The binder covered an exposed strand of its target, a transcriptional repressor from Pseudomonadota, together with the short helix before that strand and a largely hydrophobic patch on the helices beside it.

Target sequence: MTEKTTTPAWLHAKTGVIISASERSMLDQLKPVQSGQRFRFTPLRQLVYLFVYRAKDQGIGAYQILDMMKRHNPQAQPATIYRSLNFLLETRLIIKIESKSKFIVKKESINEKTSIYMVCSDCGSVKEISDSTFKDILKKITDKSGYMIKNDHIEMSVICPHCQSSLKTSHEC

Starting minibinder, 65 residues: MEPNESFSEERRRAAERLADRYLAERGLPPPELRMYRDPDGSVYVPLYRDDDGEEWYLWLPDLSQ

Here is the predicted structure of the unmutated complex.
């Protein structure tokens, strides 16, 4: 009778994940955000969040996350990544930029009512605008029309200042 | 099923070997103290402090969970 010896995936990894104290502290603070359900902010979900966090304004797609995950666990499966992304979306830790099929970290999950995202059509860079006057105008228009705002973010297709220039051989936005 | 102490220690030793290799490859001295955190099966090994005073760790998440 032969027992299967399970080797932890990270024993086969060529490298660990280099993480700063600030990034570790940020991840630790996120754990209490899980509420209303039986939650596990697992190391896998923390790692996926870290990849999205490090992508900054460019954001990162699910395929790119899978590629990065495979450096640490070559057996990583797409389904596992999608489950992690769905958890992060449902808990409002990340948002999906629909126009580019990629994810960014949600900057202020508690204070956000309506967020405006400017998405560069050329380079894909995302910039968030926080403007209370705009949010007030949106609410007045929808209330007057009898409509209710269901989504709390708006995407605008723009051309960022870098991409407005004709200097495409030396720069990317 | 009860956790195997030798399995847990094996994970720690593997993490230490990876951290020592990482530091040696970059010409950095090993840290005087090693710190381990395993609240969810993850392992953390201190690496160095950068010029801005930020501390950096090798994180080995337990992705089998």
């Amino acid at each position: 009778m032969t027992e299967k010896t399970t080797t932890p995936a990270w024993l086969h990894a060529k490298t660990g994940v280099i993480i700063s104290a600030s990034e570790r502290s940020m991840l630790d603070q996120l754990k209490p955000v899980q509420s209303g359900q039986r939650f596990r902010f697992t190391p896998l979900r923390q790692l996926v969040y870290l990849f999205v966090y490090r992508a900054k304004d460019q954001g990162i797609g699910a395929y790119q996350i899978l590629d990065m995950m495979k450096r640490h666990n070559p057996q990583a499966q797409p389904a596992t990544i999608y489950r992690s992304l769905n958890f992060l979306l449902e808990t409002r830790l990340i948002i999906k930029i629909e126009s580019k099929s990629k994810f960014i970290v949600k900057k202020e999950s508690i204070n956000e009512k309506t967020s405006i995202y400017m998405v560069c059509s050329d380079c894909g860079s995302v910039k968030e605008i926080s403007d209370s006057t705009f949010k007030d105008i949106l609410k007045k228009i929808t209330d007057k029309s009898g409509y209710m705002i269901k989504n709390d973010h708006i995407e605008m297709s723009v051309i960022c200042p870098h991409c407005q220039s004709s200097l495409k051989t030396s720069h990317e936005c | 099923m009860e956790p195997n102490e030798s399995f847990s220690e094996e994970r720690r030793r593997a993490a230490e070997r990876l951290a020592d290799r990482y530091l040696a490859e970059r010409g950095l001295p090993p840290p005087e103290l090693r710190m381990y955190r395993d609240p969810d099966g993850s392992v953390y090994v201190p690496l160095y402090r950068d010029d801005d005073g930020e501390e950096w760790y090798l994180w080995l998440p337990d992705l089998s969970q």

The binder's third strand paired through backbone hydrogen bonds with target Val17, Ile19 and Ala21. From that strand, Trp59 reached toward target Leu27, Leu47 and Leu50, while the binder's first helix lay against target Trp10. All structures and outcomes here came from computation, and none from experiment. Each mutant was built on, and compared with, the best design so far, called the incumbent.

## Mutant 1: Y44W+L47P

In the binder's second strand, Tyr44 had hydrogen-bonded to target Arg24, and Leu47 had rested on target Ile18. The binder bearing Y44W+L47P was predicted to engage the target far less tightly than the starting design. Trp44 touched target Ile19 and Arg24 without the hydrogen bond, and Pro47 made no lasting contact. Proline lacks a backbone NH and may also have weakened the sheet.

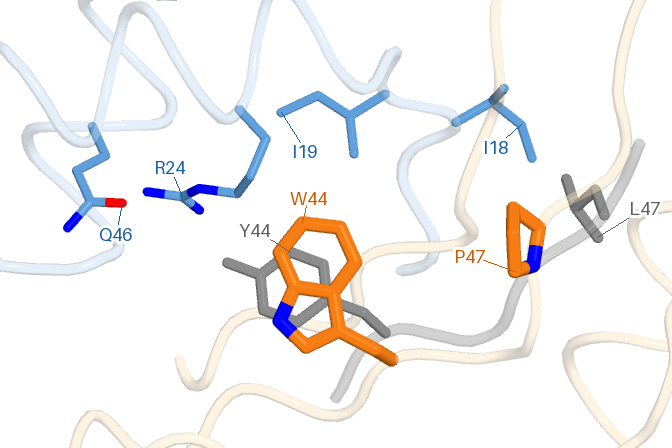
Y44W+L47P beside target Ile18, Ile19 and Arg24, with old side chains gray, new ones orange and target residues blue. These views use one predicted model apiece and draw its polar contacts as dashes; the discussion ignores those that don't recur across predictions.

## Mutant 2: E10L+L63I

Binder Glu10, in the first helix, had grazed target Leu11, while Leu63, in the tail, had met target Leu44 and Leu47. After E10L+L63I, modelled affinity was about level with the incumbent's, and neither replacement was kept. Leu10 found target Trp10, and Ile63 touched target Leu44, His72 and Asn73, perhaps an even trade of packing surfaces.

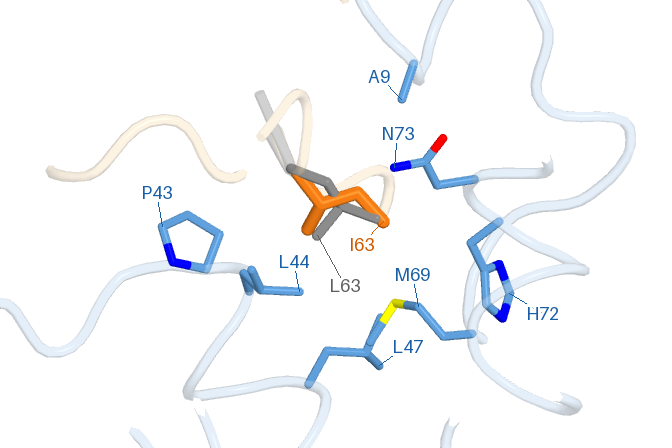
L63I near target Leu44, Leu47, His72 and Asn73.

## Mutant 3: E54P+L60I

In the third strand, binder Glu54 had hydrogen-bonded to target Ser20, Ser22 and nearby backbone, and Leu60 had leaned on target Trp10. The prediction flagged E54P+L60I as an affinity loss. Pro54 offered none of those bonds, and Ile60 only brushed target Gly16. Either lost contact could have been responsible.

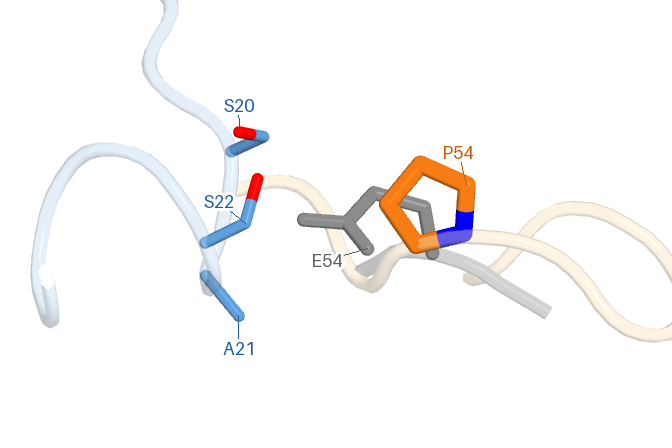
E54P beside target Ser20, Ala21 and Ser22.

## Mutant 4: E54D+D62N

This pair shortened the serine-binding Glu54 and neutralized binder Asp62, a tail residue that skimmed target Pro43. With E54D+D62N, computed binding was essentially unaffected, and the incumbent stayed. Asp54 still bonded to both serines and the backbone of target Ser22, suggesting that a shorter carboxylate could do much the same job.

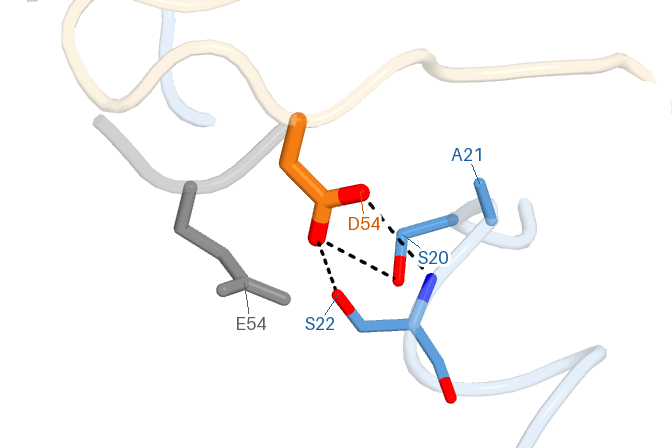
E54D with target Ser20, Ala21 and Ser22.

## Mutant 5: E54Y+L58A

Binder Glu54 was replaced again, along with Leu58, which had lain against target Gly16 farther along the strand. In this binder, E54Y+L58A sharply reduced predicted binding. The mutant could not be placed reliably on the target, so no contacts were available to explain the loss.

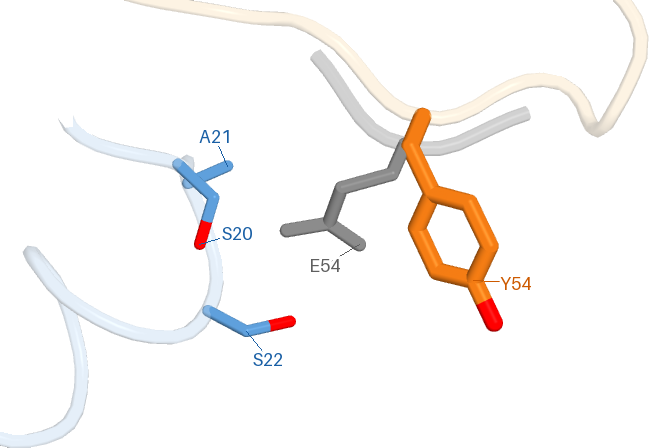
E54Y laid onto the earlier design's pose, near target Ser20, Ala21 and Ser22.

## Mutant 6: Y22H+D40Y

Tyr22, in the binder's helix, had touched target Ile18, while Asp40, in a binder loop, had touched target Pro43 and hydrogen-bonded to Gln46. The binder bearing Y22H+D40Y was predicted to engage the target more tightly, and it became the incumbent. His22 kept the Ile18 contact and added a bond to the backbone of target Gly16. Tyr40 gave up the Gln46 bond but lay against Pro43. Aromatic rings often pack well on proline, so either replacement may have helped.

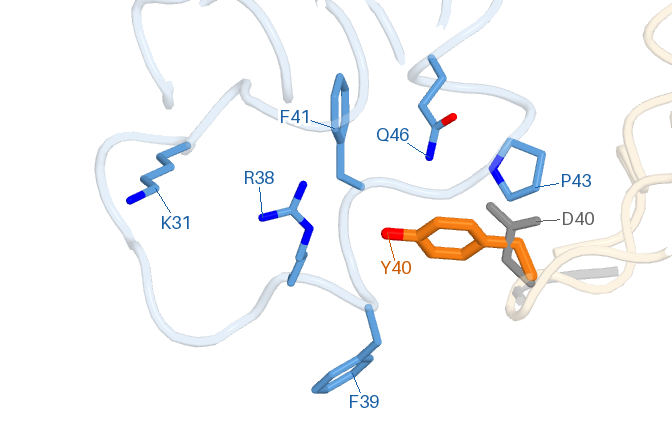
D40Y near target Phe41, Pro43 and Gln46.

## Mutant 7: D62N+L63D

In the binder's tail, Asp62 had hardly reached target Pro43, and Leu63 had sat against target Leu44 and Leu47. After D62N+L63D, the binder showed a computed gain in affinity, and both replacements were carried forward. Asn62 remained peripheral, whereas Asp63 hydrogen-bonded to target His72. Elsewhere, binder Leu18 gained contacts with target Ala13 and Lys14. Pairing a carboxylate with histidine plausibly anchored the tail, although L63D was never tested alone.

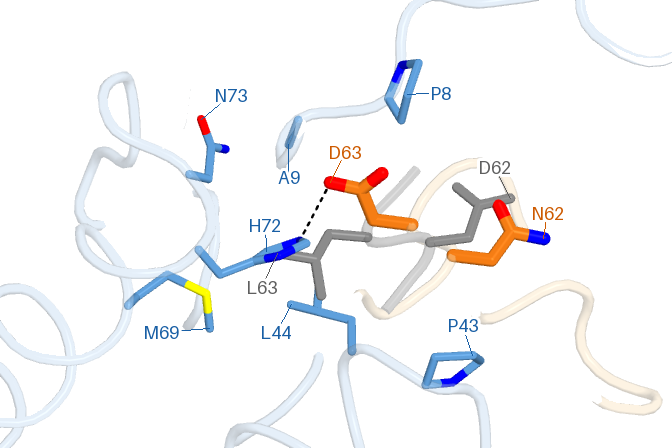
D62N+L63D near target Pro43, Leu44 and His72.

## Mutant 8: S42Y+N62I

Binder Ser42, in the second strand, and Asn62 had each made only glancing contact with target Pro43. S42Y+N62I was flagged as a large predicted loss against the new incumbent. Tyr42 settled on Pro43, but Ile62 found no steady partner. Binder Arg11 lost a salt bridge to target Glu3, and Asp63 its bond to target His72, which may have outweighed the added packing.

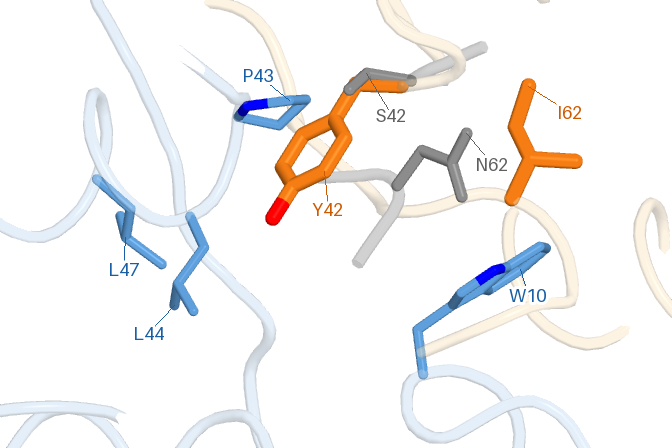
S42Y+N62I with target Trp10, Pro43, Leu44 and Leu47.

## Mutant 9: E10N+L18Q

Along the binder's helix, Glu10 had rested on target Leu11, and Leu18 had covered the target loop from Ala13 to Gly16. With E10N+L18Q, modelled binding suffered badly. Asn10 scarcely met Leu11, and although Gln18 bonded to the backbone of target Lys14 and Gly16, the binder shifted and the Glu3 salt bridge broke. The new polar bonds apparently could not make up for what was lost.

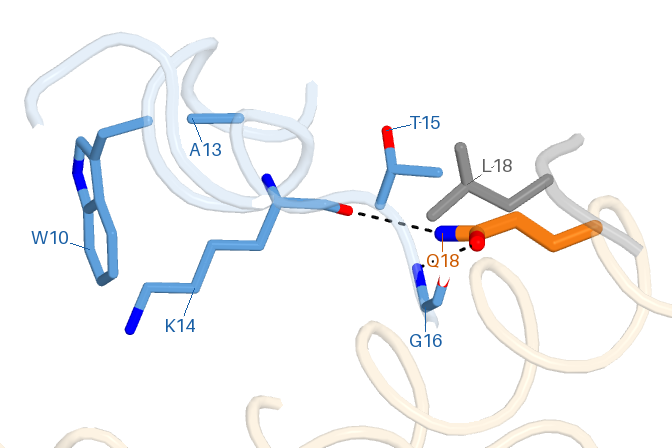
L18Q beside target Ala13, Lys14, Thr15 and Gly16.

## Mutant 10: E10A+Y40H

Binder Glu10 had touched target Leu11, and Tyr40 had spanned target Phe41 and Pro43. In this binder, E10A+Y40H greatly reduced expected binding. Ala10 lost its contact, His40 retained only Pro43, and binder Arg11 let go of target Glu3 and Pro8. Both side chains were smaller, and either may have covered too little of the target.

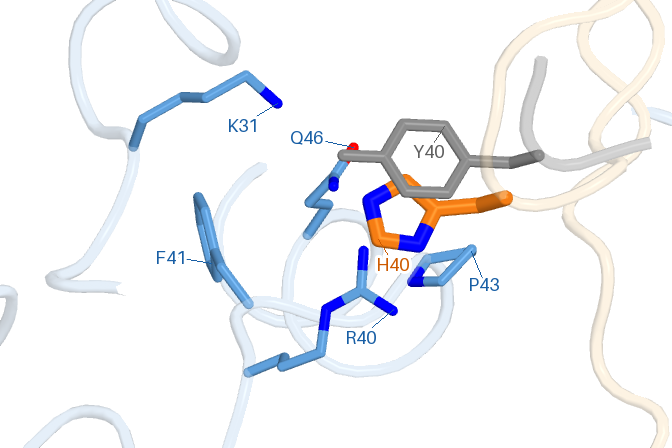
Y40H near target Phe41 and Pro43.

## Mutant 11: R11I+L58M

Arg11, in the binder's helix, had bridged to target Glu3, bonded to the Thr6 backbone and lain along Pro8 and Trp10. Binder Leu58 had only skimmed target Thr15 through Ile18. The binder bearing R11I+L58M was predicted to hold the target less tightly than the incumbent did. Ile11 kept Pro8 and Trp10, and Met58 met target Gly16 and Ile18. Isoleucine can mimic arginine's hydrocarbon stem but not its charged tip, a possible source of the loss.

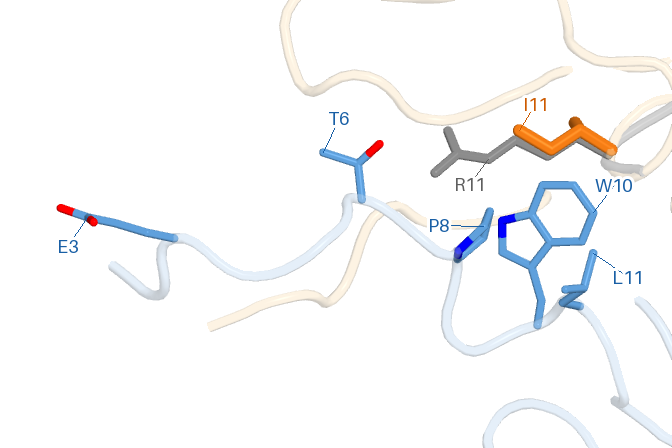
R11I with target Glu3, Thr6, Pro8 and Trp10.

## Mutant 12: R21A+W56V

Arg21, in the binder's helix, had touched target Thr15, and Trp56, in its third strand, had covered target Ile18, Ile19 and Ser20. After R21A+W56V, the binder showed a loss in computed affinity. Ala21 had no stable contact and Val56 only faint ones. Valine suits strands, but was probably too small to cover the surface under the tryptophan.

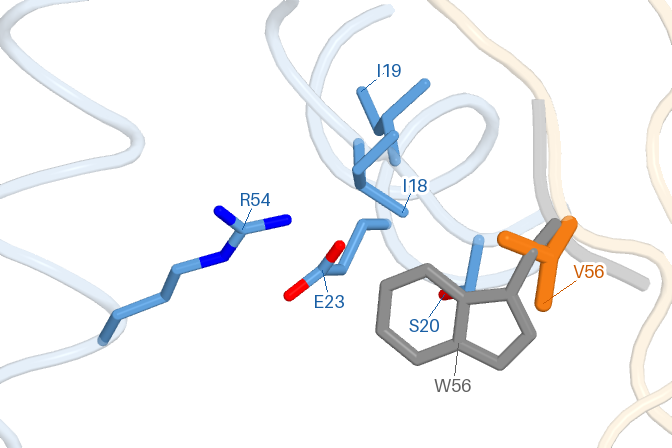
W56V beside target Ile18, Ile19 and Ser20.

## Mutant 13: S8K+N62Y

Binder Ser8, in the loop before the helix, had bonded through its backbone to target Glu3, while Asn62 had grazed target Pro43. The prediction flagged S8K+N62Y as a large affinity loss. Lys8 lost that bond, Tyr62 reached target Trp10, and the binder moved, separating Arg11 from Glu3. The new ring may have favored a poorer placement, though the lysine could equally have contributed.

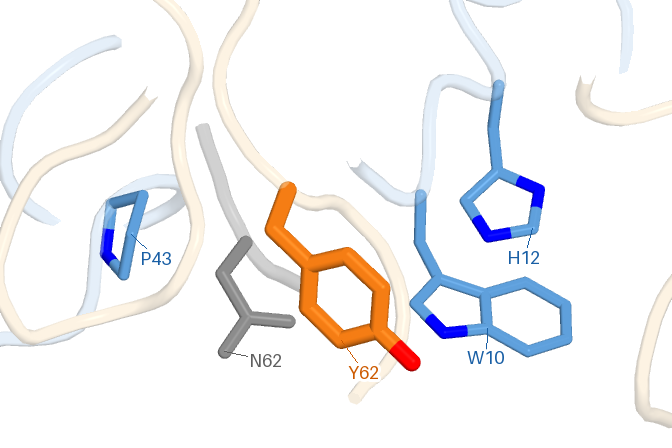
N62Y with target Trp10, His12 and Pro43.

## Mutant 14: R17W+E54I

Arg17, in the binder's helix, had bonded to the backbone of target Leu11 and Ala13, and Glu54 had held target Ser20 and Ser22. With R17W+E54I, predicted binding suffered severely. In a shifted complex, Trp17 lay against target Thr6, Thr7, Pro8 and Leu11, and Ile54 just reached Ser20. Hydrophobic contact seemed a poor substitute for the two sets of hydrogen bonds.

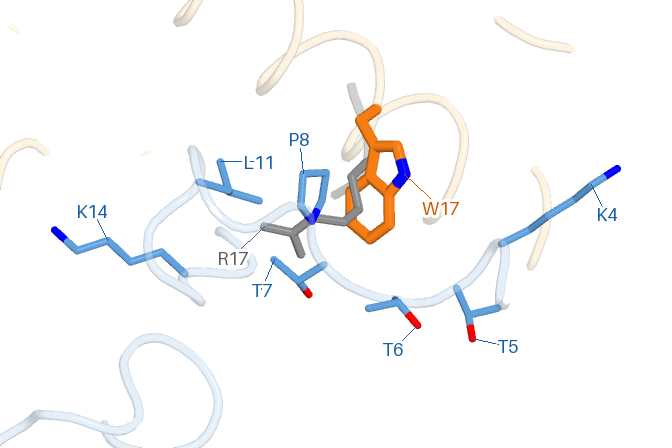
R17W near target Thr6, Thr7, Pro8 and Leu11.

## Mutant 15: Y57R+Q65R

Tyr57, in the binder's third strand, had paired with the backbone of target Ile19 and covered Ala21. The binder's terminal Gln65 had brushed target Arg40. Here, Y57R+Q65R strongly reduced modelled binding. Arg57 kept the backbone pairing but lost Ala21, Arg65 had no steady partner, and Asp63 lost its bond to target His72. Added positive charge may have been unwelcome near target Arg24 and Arg40.

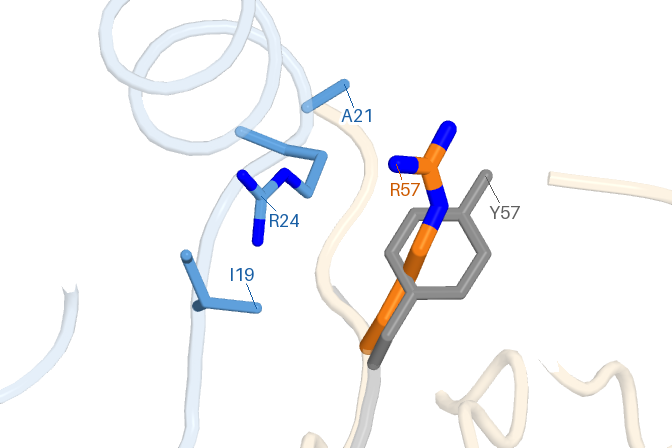
Y57R beside target Ile19, Ala21 and Arg24.

## Mutant 16: E55N+P61I

Binder Glu55 had paired with the backbone of target Ala21, and Pro61, just past the third strand, had touched target Pro43 and His72. The binder bearing E55N+P61I was predicted to engage the target far less tightly than the incumbent. Asn55 preserved the pairing and Ile61 met target Val17, Pro43 and Leu47, but the binder shifted and Arg11 lost Glu3. Proline's rigidity may have helped position the tail.

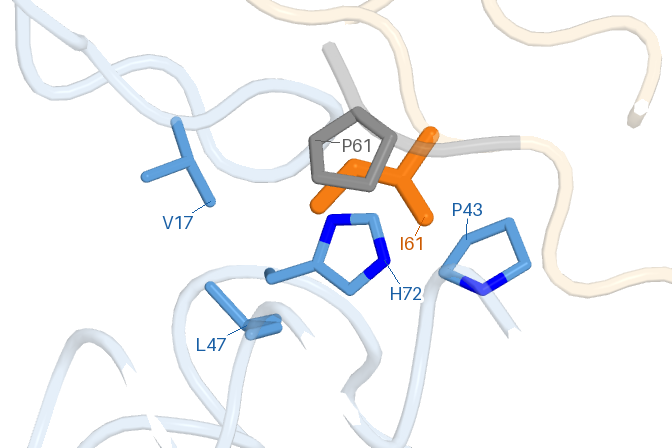
P61I with target Val17, Pro43, Leu47 and His72.

## The final design and the target's preferences

The best design was mutant 7, which carried Y22H+D40Y+D62N+L63D. It was predicted to bind far better than the start, with a confidently modelled interface.

Final sequence: MEPNESFSEERRRAAERLADRHLAERGLPPPELRMYRDPYGSVYVPLYRDDDGEEWYLWLPNDSQ

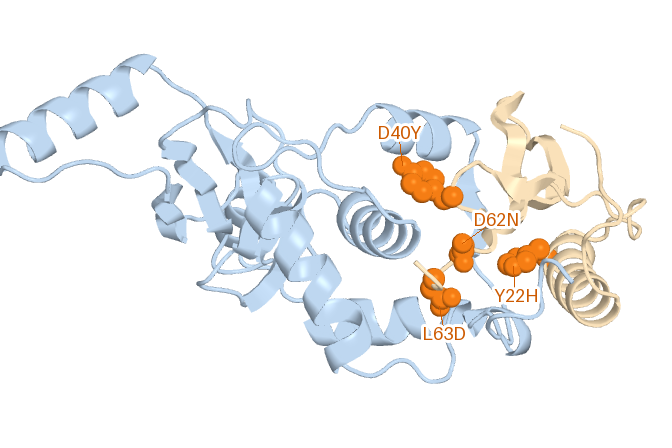
The whole final complex, with the target pale blue, the binder pale orange and side chains that differ from the start as orange spheres.

Because replacements came in pairs, the preferences of single positions remained inferences. The predictions favored an intact third strand paired with the target, with large aromatics at binder positions 56 and 57 and a carboxylate at 54 for target Ser20 and Ser22. Binder Trp59 occupied the hydrophobic patch but was never varied. In the neighboring binder strand, they favored keeping Tyr44 and Leu47.

Around this core, the favored binder offered Arg11 to target Glu3, Arg17 and His22 to exposed target backbone, and Leu18 to the loop preceding the target's strand. It also set Tyr40 against target Phe41 and Pro43, and Pro61 and Asp63 against target His72. The predictions disfavored designs with proline in the strands, bulky hydrophobic residues at binder position 62, smaller side chains at broad packing sites, or new packing gained at the expense of the polar anchors at binder positions 11, 17 and 54.